How does a small helical protein hold on to a surface that is part grease and part charge? Our target, ADP-ribosylation factor 4-like from Penaeus, offers aromatic and aliphatic side chains bordered by acids and arginines. A binder has to cover the former without stranding the latter away from water. All the structures here are computed, and each change in binding is a model's judgment of the interface, not a measurement.

Here is the target: MGITLSHVWNRIFDRKKHRNIIMVGLSGAGKKTILNRLKFRGTYKTETKFGLDVTTVECLYFTFNAFDVGLEESPIVLRGSLAQGVDAVIYVVDAADGDRMQMAREELEAVLEIVNNPTTPLLVMVNKHDHHRALLVSEVIQALHMTQQARPWHVEGICASNLNGVYEGFDWLFEALE

And here is our starting binder, the first lead: MDEEEEKKIEKVARQFLRLFRKYKKEAKKNGKPTRYSDFLDLYGDKIKVDEDDPDGEFIYFQGVLEMILEEREERKKQ

A model of the two together, with the target as the first chain:
């Protein structure tokens, strides 16, 4: 008989604490697509908080709180979500949308300022990295000023529709959350 | 999550681990890097979850996460 889930969990994490991960990115970056692939039994809840929709997906070890709207909406929604504590930030960017890279950087900087914990890990998911017009991961790193980040960070090229690269991102994230 | 669900996830995770170890040996023999996404492209359809279970995709996805966690533990011991 194999090792139980609680045995593995006890070796790695505090077993009774779900990690709160926020997923942010400009509208159309791929957040909904990733969430739809992560929502597999109807535990996906969308609640209106402070006038904006917040989507929550619960997994065995994590609670994902994703915002369908960008930061140009009300900061009240973001502050409400951050009051629950944030263990990691996932930032989703559309690599084929080079015209909005400065806006994406500004959104990311605003989110990190509100998170206001310099040790919170940051995972950037570069969606559509295989698109013919997509920026290279290295170009996204430059555009988002990632080399200036003092916090732990990682950038991974992904395809949201089939989760390619997403599991590699999770592998990094699990290590960063130890 | 209830106890029956955990058992299903554990069973799937063990299947993934067995296949992932095989995948790593083949990748090493061929001088190829290992990536979870490549593994799942090659072996993901060999894991059987009850086709009629409405939670089958949840069980599958959680099984992948459990495989990743256990694989990380094995890497630490090397």
């Amino acid at each position: 008989m194999g090792i139980t889930l609680s045995h593995v969990w006890n070796r790695i994490f505090d077993r009774k604490k779900h990690r709160n991960i926020i997923m942010v990115g400009l509208s159309g970056a791929g957040k909904k697509t990733i969430l739809n692939r992560l929502k597999f039994r109807g535990t996906y809840k969308t609640e209106t908080k402070f006038g904006l929709d917040v989507t929550t997906v619960e997994c065995l070890y994590f609670t994902f709180n994703a915002f369908d709207v960008g930061l140009e909406e009300s900061p009240i929604v973001l502050r409400g979500s951050l009051a629950q504590g944030v263990d990691a930030v996932i930032y989703v960017v559309d690599a084929a949308d080079g015209d909005r890279m400065q806006m994406a950087r500004e959104e990311l900087e605003a989110v990190l300022e509100i998170v206001n914990n310099p040790t919170t890990p940051l995972l950037v998911m570069v969606n559509k990295h295989d698109h013919h017009r997509a920026l290279l991961v290295s170009e996204v790193i430059q555009a988002l000023h990632m080399t200036q980040q003092a916090r732990p960070w990682h950038v991974e090229g992904i395809c949201a529709s089939n989760l390619n690269g997403v599991y590699e991102g999770f592998d990094w994230l699990f290590e960063a959350l130890e | 999550m209830d106890e029956e669900e955990e058992k299903k996830i554990e069973k799937v995770a063990r299947q993934f681990l067995r296949l992932f170890r095989k995948y790593k040996k083949e990748a090493k023999k061929n001088g190829k890097p290992t990536r979870y996404s490549d593994f799942l492209d090659l072996y993901g359809d060999k894991i059987k979850v009850d086709e009629d279970d409405p939670d089958g995709e949840f069980i599958y996805f959680q099984g992948v996460l459990e495989m990743i966690l256990e694989e990380r533990e094995e890497r630490k011991k090397q």

The binder's third helix lies across the target's Leu38, Tyr167, Phe170 and Phe174, while its second helix and the preceding loop meet the target's Glu168. Each round mutates the current lead and is compared with it.

We begin with E6F. If the binder is given this mutation, it is predicted to bind the target far worse. Binder Glu6, in the first helix, has no lasting contact to lose, and the phenylalanine variant cannot be placed reliably, so the contacts offer no explanation.

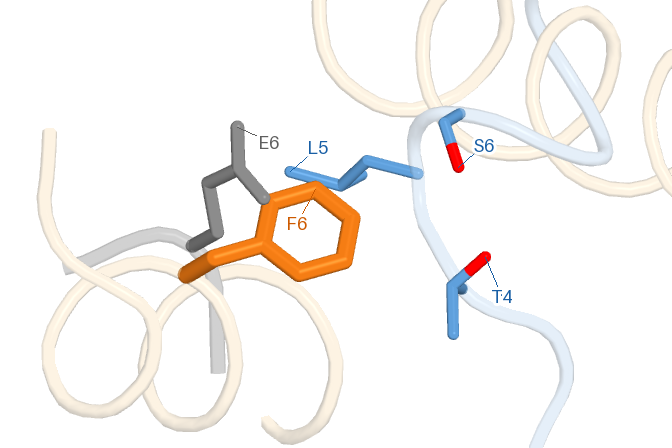
E6F overlaid on the earlier pose near target Thr4, Leu5 and Ser6, with the old side chain gray, the new one orange and the target's residues blue. Dashes in these pictures mark polar contacts in a single prediction; the text goes by what most predictions agree on, which may be fewer bonds.

Scoring E57W suggests essentially unchanged binding. Binder Glu57, in the third helix, only grazes target Phe40, and tryptophan finds no regular partner. A large ring presumably earns nothing unless it has a surface to cover. We keep the lead.

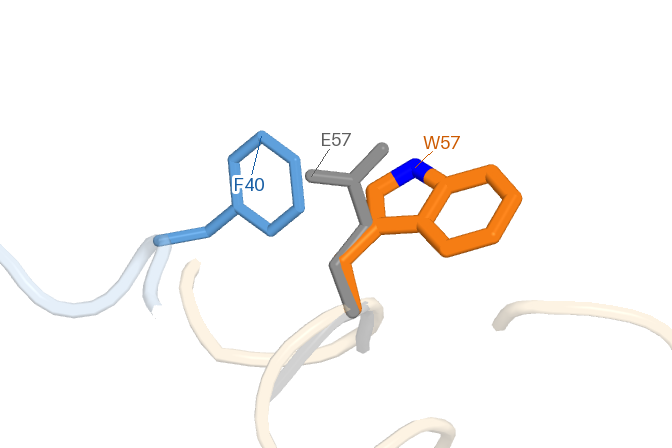
E57W beside target Phe40.

When I9V/K76H is introduced, the predicted complex is much weaker, with no dependable arrangement. Binder Ile9 has no consistent target contact, but Lys76 pairs with target Glu178. Mostly neutral histidine would be a poor substitute, though we cannot separate that from trimming the first helix.

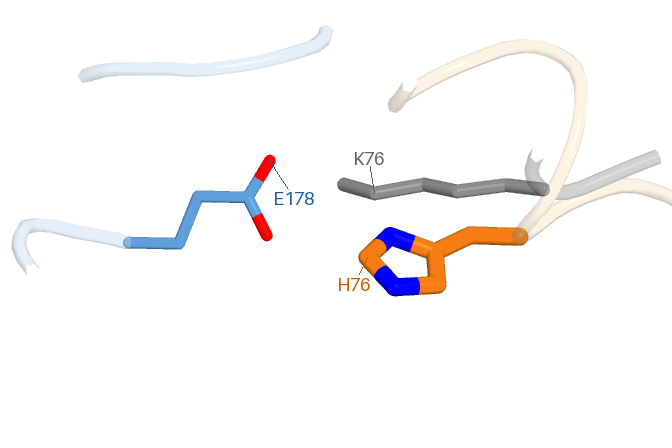
K76H overlaid on the earlier pose, with target Glu178.

Following I68K/K76R, the binder is expected to bind far more weakly, and again its placement is uncertain. Arginine preserves the charge at binder position 76, so suspicion falls on Ile68, which rests against target Tyr167, Asp171 and Phe174. Burying a lysine among those rings could be costly, even with an acid nearby.

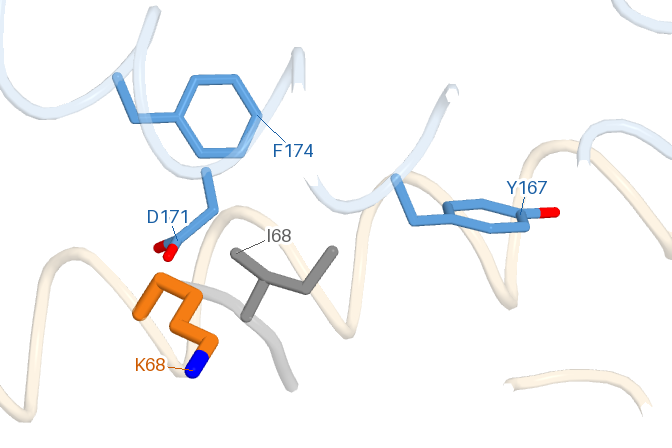
I68K overlaid on the earlier pose, with target Tyr167, Asp171 and Phe174.

If the binder is given E5D, it is predicted to bind better. Binder Glu5 forms a salt bridge with target Arg41, whereas the shorter aspartate just brushes target Phe40. Losing a salt bridge hardly explains a gain, though the shorter side chain may let the partners settle differently. This becomes the current lead.

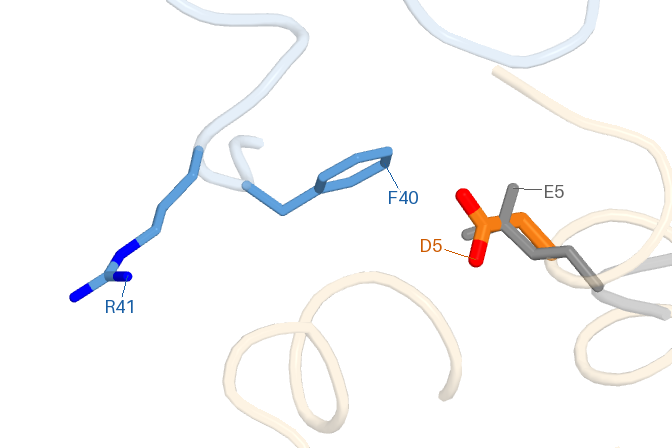
E5D with target Phe40 and Arg41.

Scoring E57D/F58G suggests better binding. In the lead, binder Glu57 now pairs with target Arg37, and binder Phe58 leans on target Leu38, Lys39 and Phe40. Both replacements make only glancing contact, but binder Asp55 gains a hydrogen bond to the backbone of target Arg41. Removing bulk may let the helix approach this loop, although neither mutation is tested alone. We carry both forward.

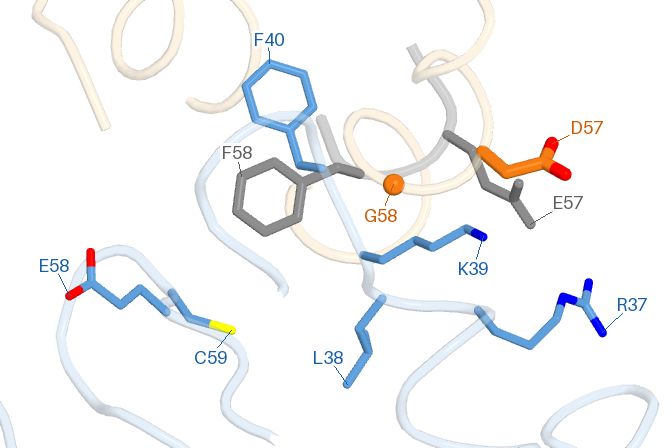
E57D/F58G with target Arg37, Leu38, Lys39 and Phe40.

When E66L/L69M is introduced, the modelled complex is tighter. Binder Leu66 gives up glutamate's hydrogen bond to target Tyr61 but stays against the ring. Binder Met69 keeps leucine's contacts with target Tyr61 and Phe174, and trades Trp9 for Phe62. Nonpolar, adaptable side chains plausibly suit this aromatic patch, and the pair joins the current lead.

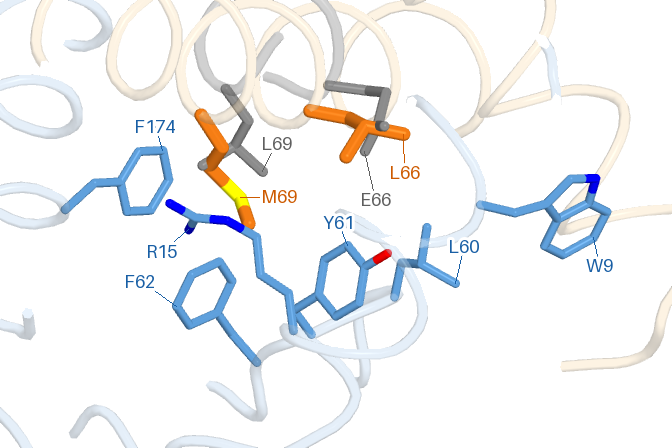
E66L/L69M with target Trp9, Tyr61, Phe62 and Phe174.

Following G58S, the binder is predicted to bind more weakly. Where binder Gly58 skims the target, serine makes hydrogen bonds to the backbone of target Arg37 and Leu38. But notice that binder Gln62 loses its own bond to Leu38. Even a small side chain may displace a more useful interaction, so glycine stays.

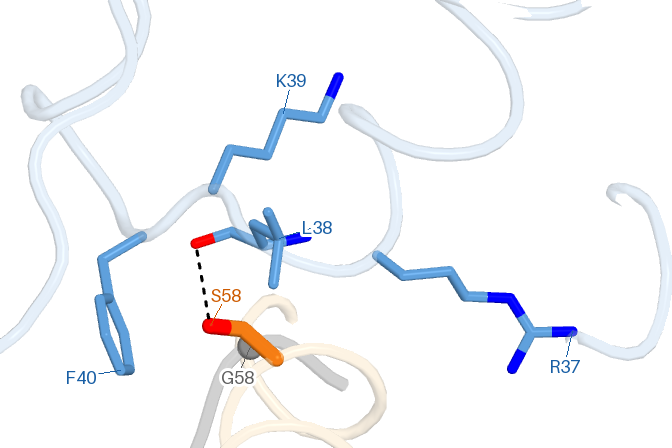
G58S with target Arg37, Leu38, Lys39 and Phe40.

If the binder is given D5W/I68Y, it is expected to bind far worse. Binder Trp5 touches target Phe40, as the aspartate now does. Binder Tyr68, however, loses isoleucine's hold on target Tyr167, Asp171 and Phe174. The ring may be too large for that space, though the tryptophan could share the blame.

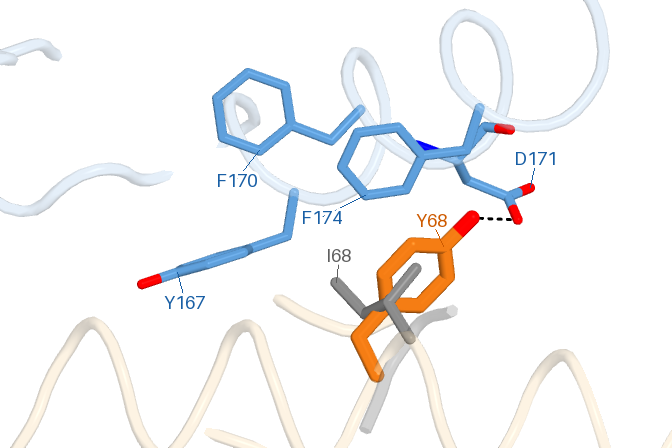
I68Y with target Tyr167, Phe170, Asp171 and Phe174.

Scoring Q62M suggests poorer binding. Binder Gln62 hydrogen-bonds to the backbone of target Leu38 and Leu60. Methionine lies against target Cys59, Leu60 and Phe62, but it cannot replace the amide's bonds. The added nonpolar contact apparently does not pay for leaving those backbone groups without their partner.

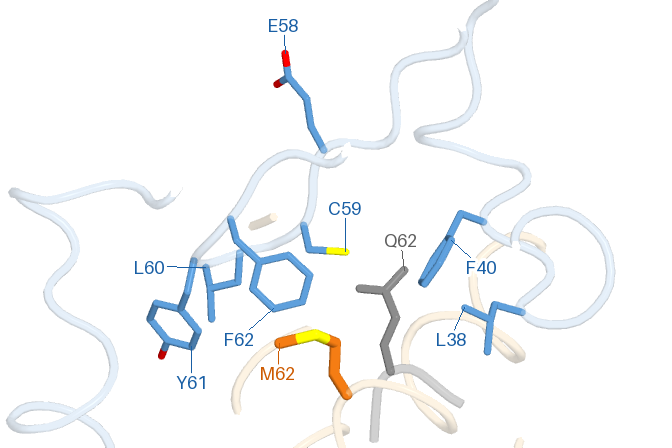
Q62M with target Leu38, Cys59, Leu60 and Phe62.

When R14K is introduced, the computed complex is about as tight as before. Binder Arg14 has no persistent partner, and lysine only just reaches target Leu5. The swap preserves charge at the margin of the interface, which probably explains the indifference. The lead stands.

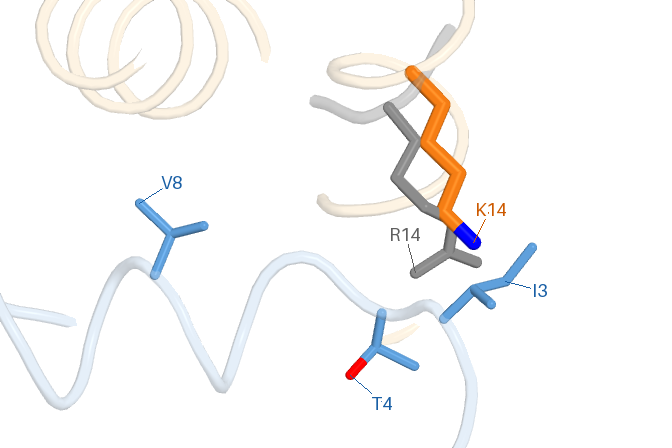
R14K near target Ile3, Thr4 and Val8.

Following R21K/Q62M, the binder is expected to bind more weakly. Binder position 21 stays clear of the target with either residue. The binder shifts, and its Met62 reaches target Trp9 and Phe13 as well as Cys59 and Leu60, but glutamine's backbone bonds are gone. Since Q62M alone also scores worse, it is the likelier cause.

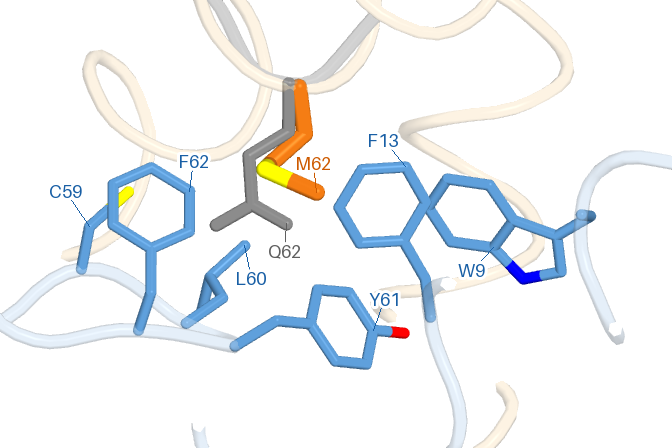
Q62M, with the old binder overlaid on the new pose, near target Trp9, Phe13, Cys59 and Leu60.

If the binder is given R21W/G58E, it is predicted to bind far worse. Binder position 21 again makes no regular contact. Binder Glu58 fills glycine's space, touching target Lys39 and Phe40 and bonding to the Arg41 backbone, while binder Asp55 loses contact with Phe40. Crowding would fit the serine result, although the tryptophan's effect is unknown.

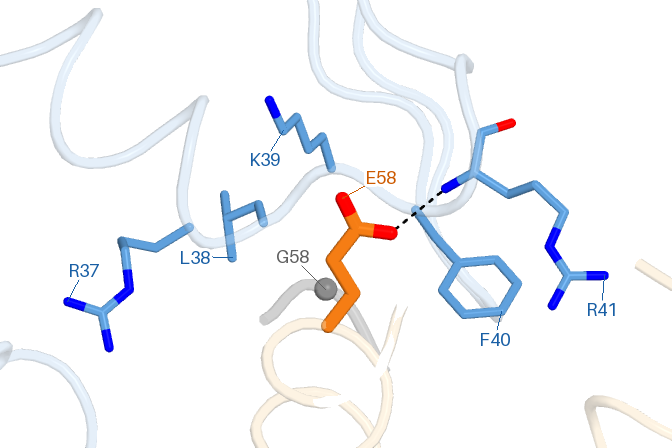
G58E with target Lys39, Phe40 and Arg41.

Scoring Q62V suggests much poorer binding. Valine at binder position 62 touches target Cys59 and Leu60 but, like methionine, cannot make glutamine's hydrogen bonds. It is also shorter and less comfortable in a helix, which may explain the larger penalty. New salt bridges elsewhere do not compensate.

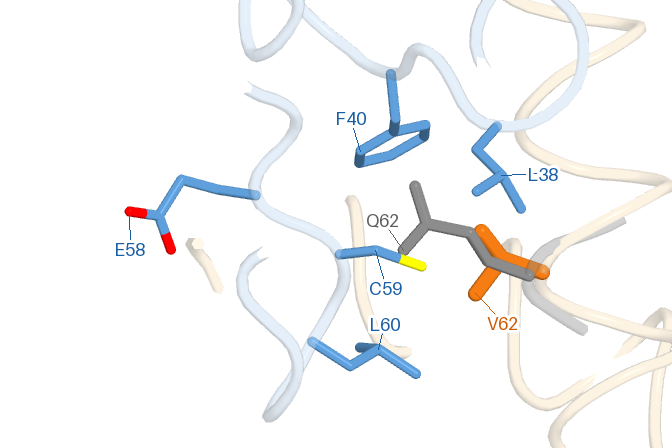
Q62V with target Leu38, Cys59 and Leu60.

When R18P/L65G is introduced, the predicted complex is weaker. Binder Leu65 nestles among target Leu38, Phe170 and Phe174, while glycine leaves only faint contacts and probably a cavity. Binder Pro18 touches target Ile3, which arginine does not, but proline may distort the first helix. Either change could contribute.

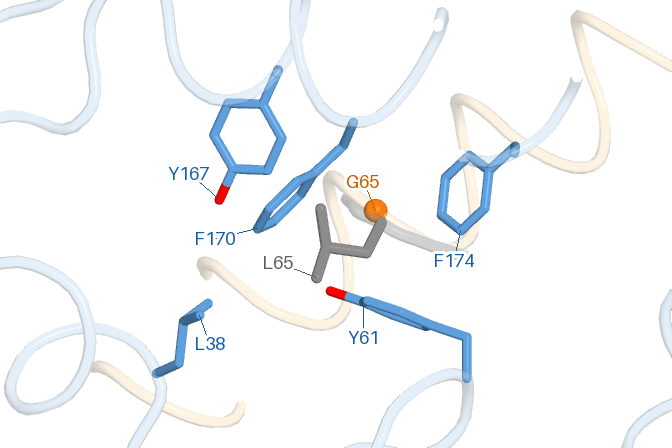
L65G with target Leu38, Tyr61, Tyr167, Phe170 and Phe174.

Following R72K/K76E, the binder is modelled as binding more weakly. Binder Arg72 and Lys76 both pair with target Glu178. The new Lys72 turns to target Asp171 and Glu175, while Glu76 sets a negative charge beside Glu178. Swapping attraction for repulsion is a reasonable explanation, though the two mutations are not separated.

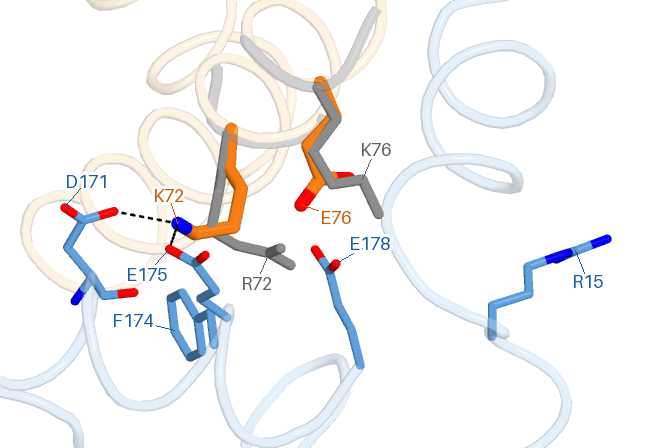
R72K/K76E with target Asp171, Glu175 and Glu178.

If the binder is given R35N/F61D, it is expected to bind worse. Arg35, in a binder loop, forms salt bridges with target Glu156 and Glu168, and neutral asparagine scarcely reaches Glu168. Binder Phe61 covers target Arg37, Leu163 and Tyr167. Aspartate there gains a salt bridge to Arg37 and a hydrogen bond to Tyr167, but these apparently cannot offset losing both the ring and the arginine.

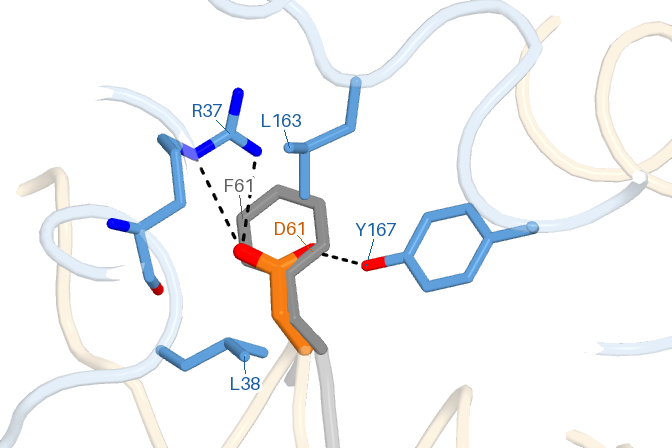
F61D with target Arg37, Leu163 and Tyr167.

The best design is therefore the lead from round seven, carrying E5D/E57D/F58G/E66L/L69M. It has a confidently modelled interface and is predicted to bind far better than the start.

Here is its sequence: MDEEDEKKIEKVARQFLRLFRKYKKEAKKNGKPTRYSDFLDLYGDKIKVDEDDPDGDGIYFQGVLLMIMEEREERKKQ

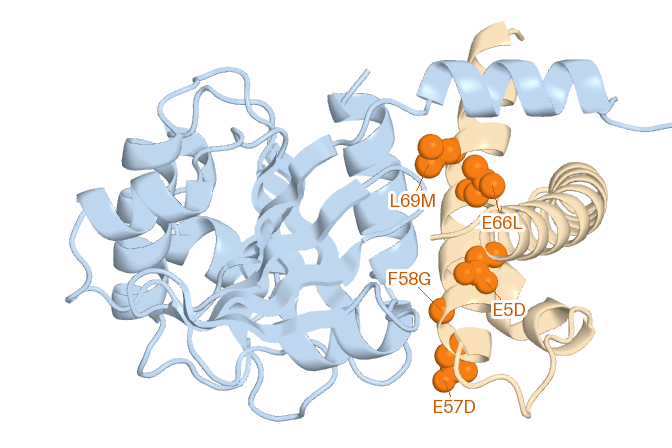
The final complex, with the target pale blue, the binder pale orange and the side chains that differ from the start as orange spheres.

So what does this target want? The predictions favor a nonpolar face on the binder's third helix: Phe61, Leu65 and Ile68 over the target patch around Tyr167, Phe170 and Phe174, with Leu66 and Met69 against target Tyr61. Beside the target's loop at Phe40 they favor little bulk, with aspartates at binder positions 5 and 57 and glycine at 58. The clearest single preference is for binder Gln62, whose amide can satisfy the target's backbone. Around the rim, they favor keeping binder Arg35, Arg72 and Lys76 opposite target acids, though that evidence comes from paired mutations.

They argue against phenylalanine at binder position 6, a side chain at 58, a nonpolar residue at 62 and, more tentatively, charge or extra bulk at 68, a hole at 65 or an acid at 76. In these models, a new contact is worth having only if it does not displace a better one.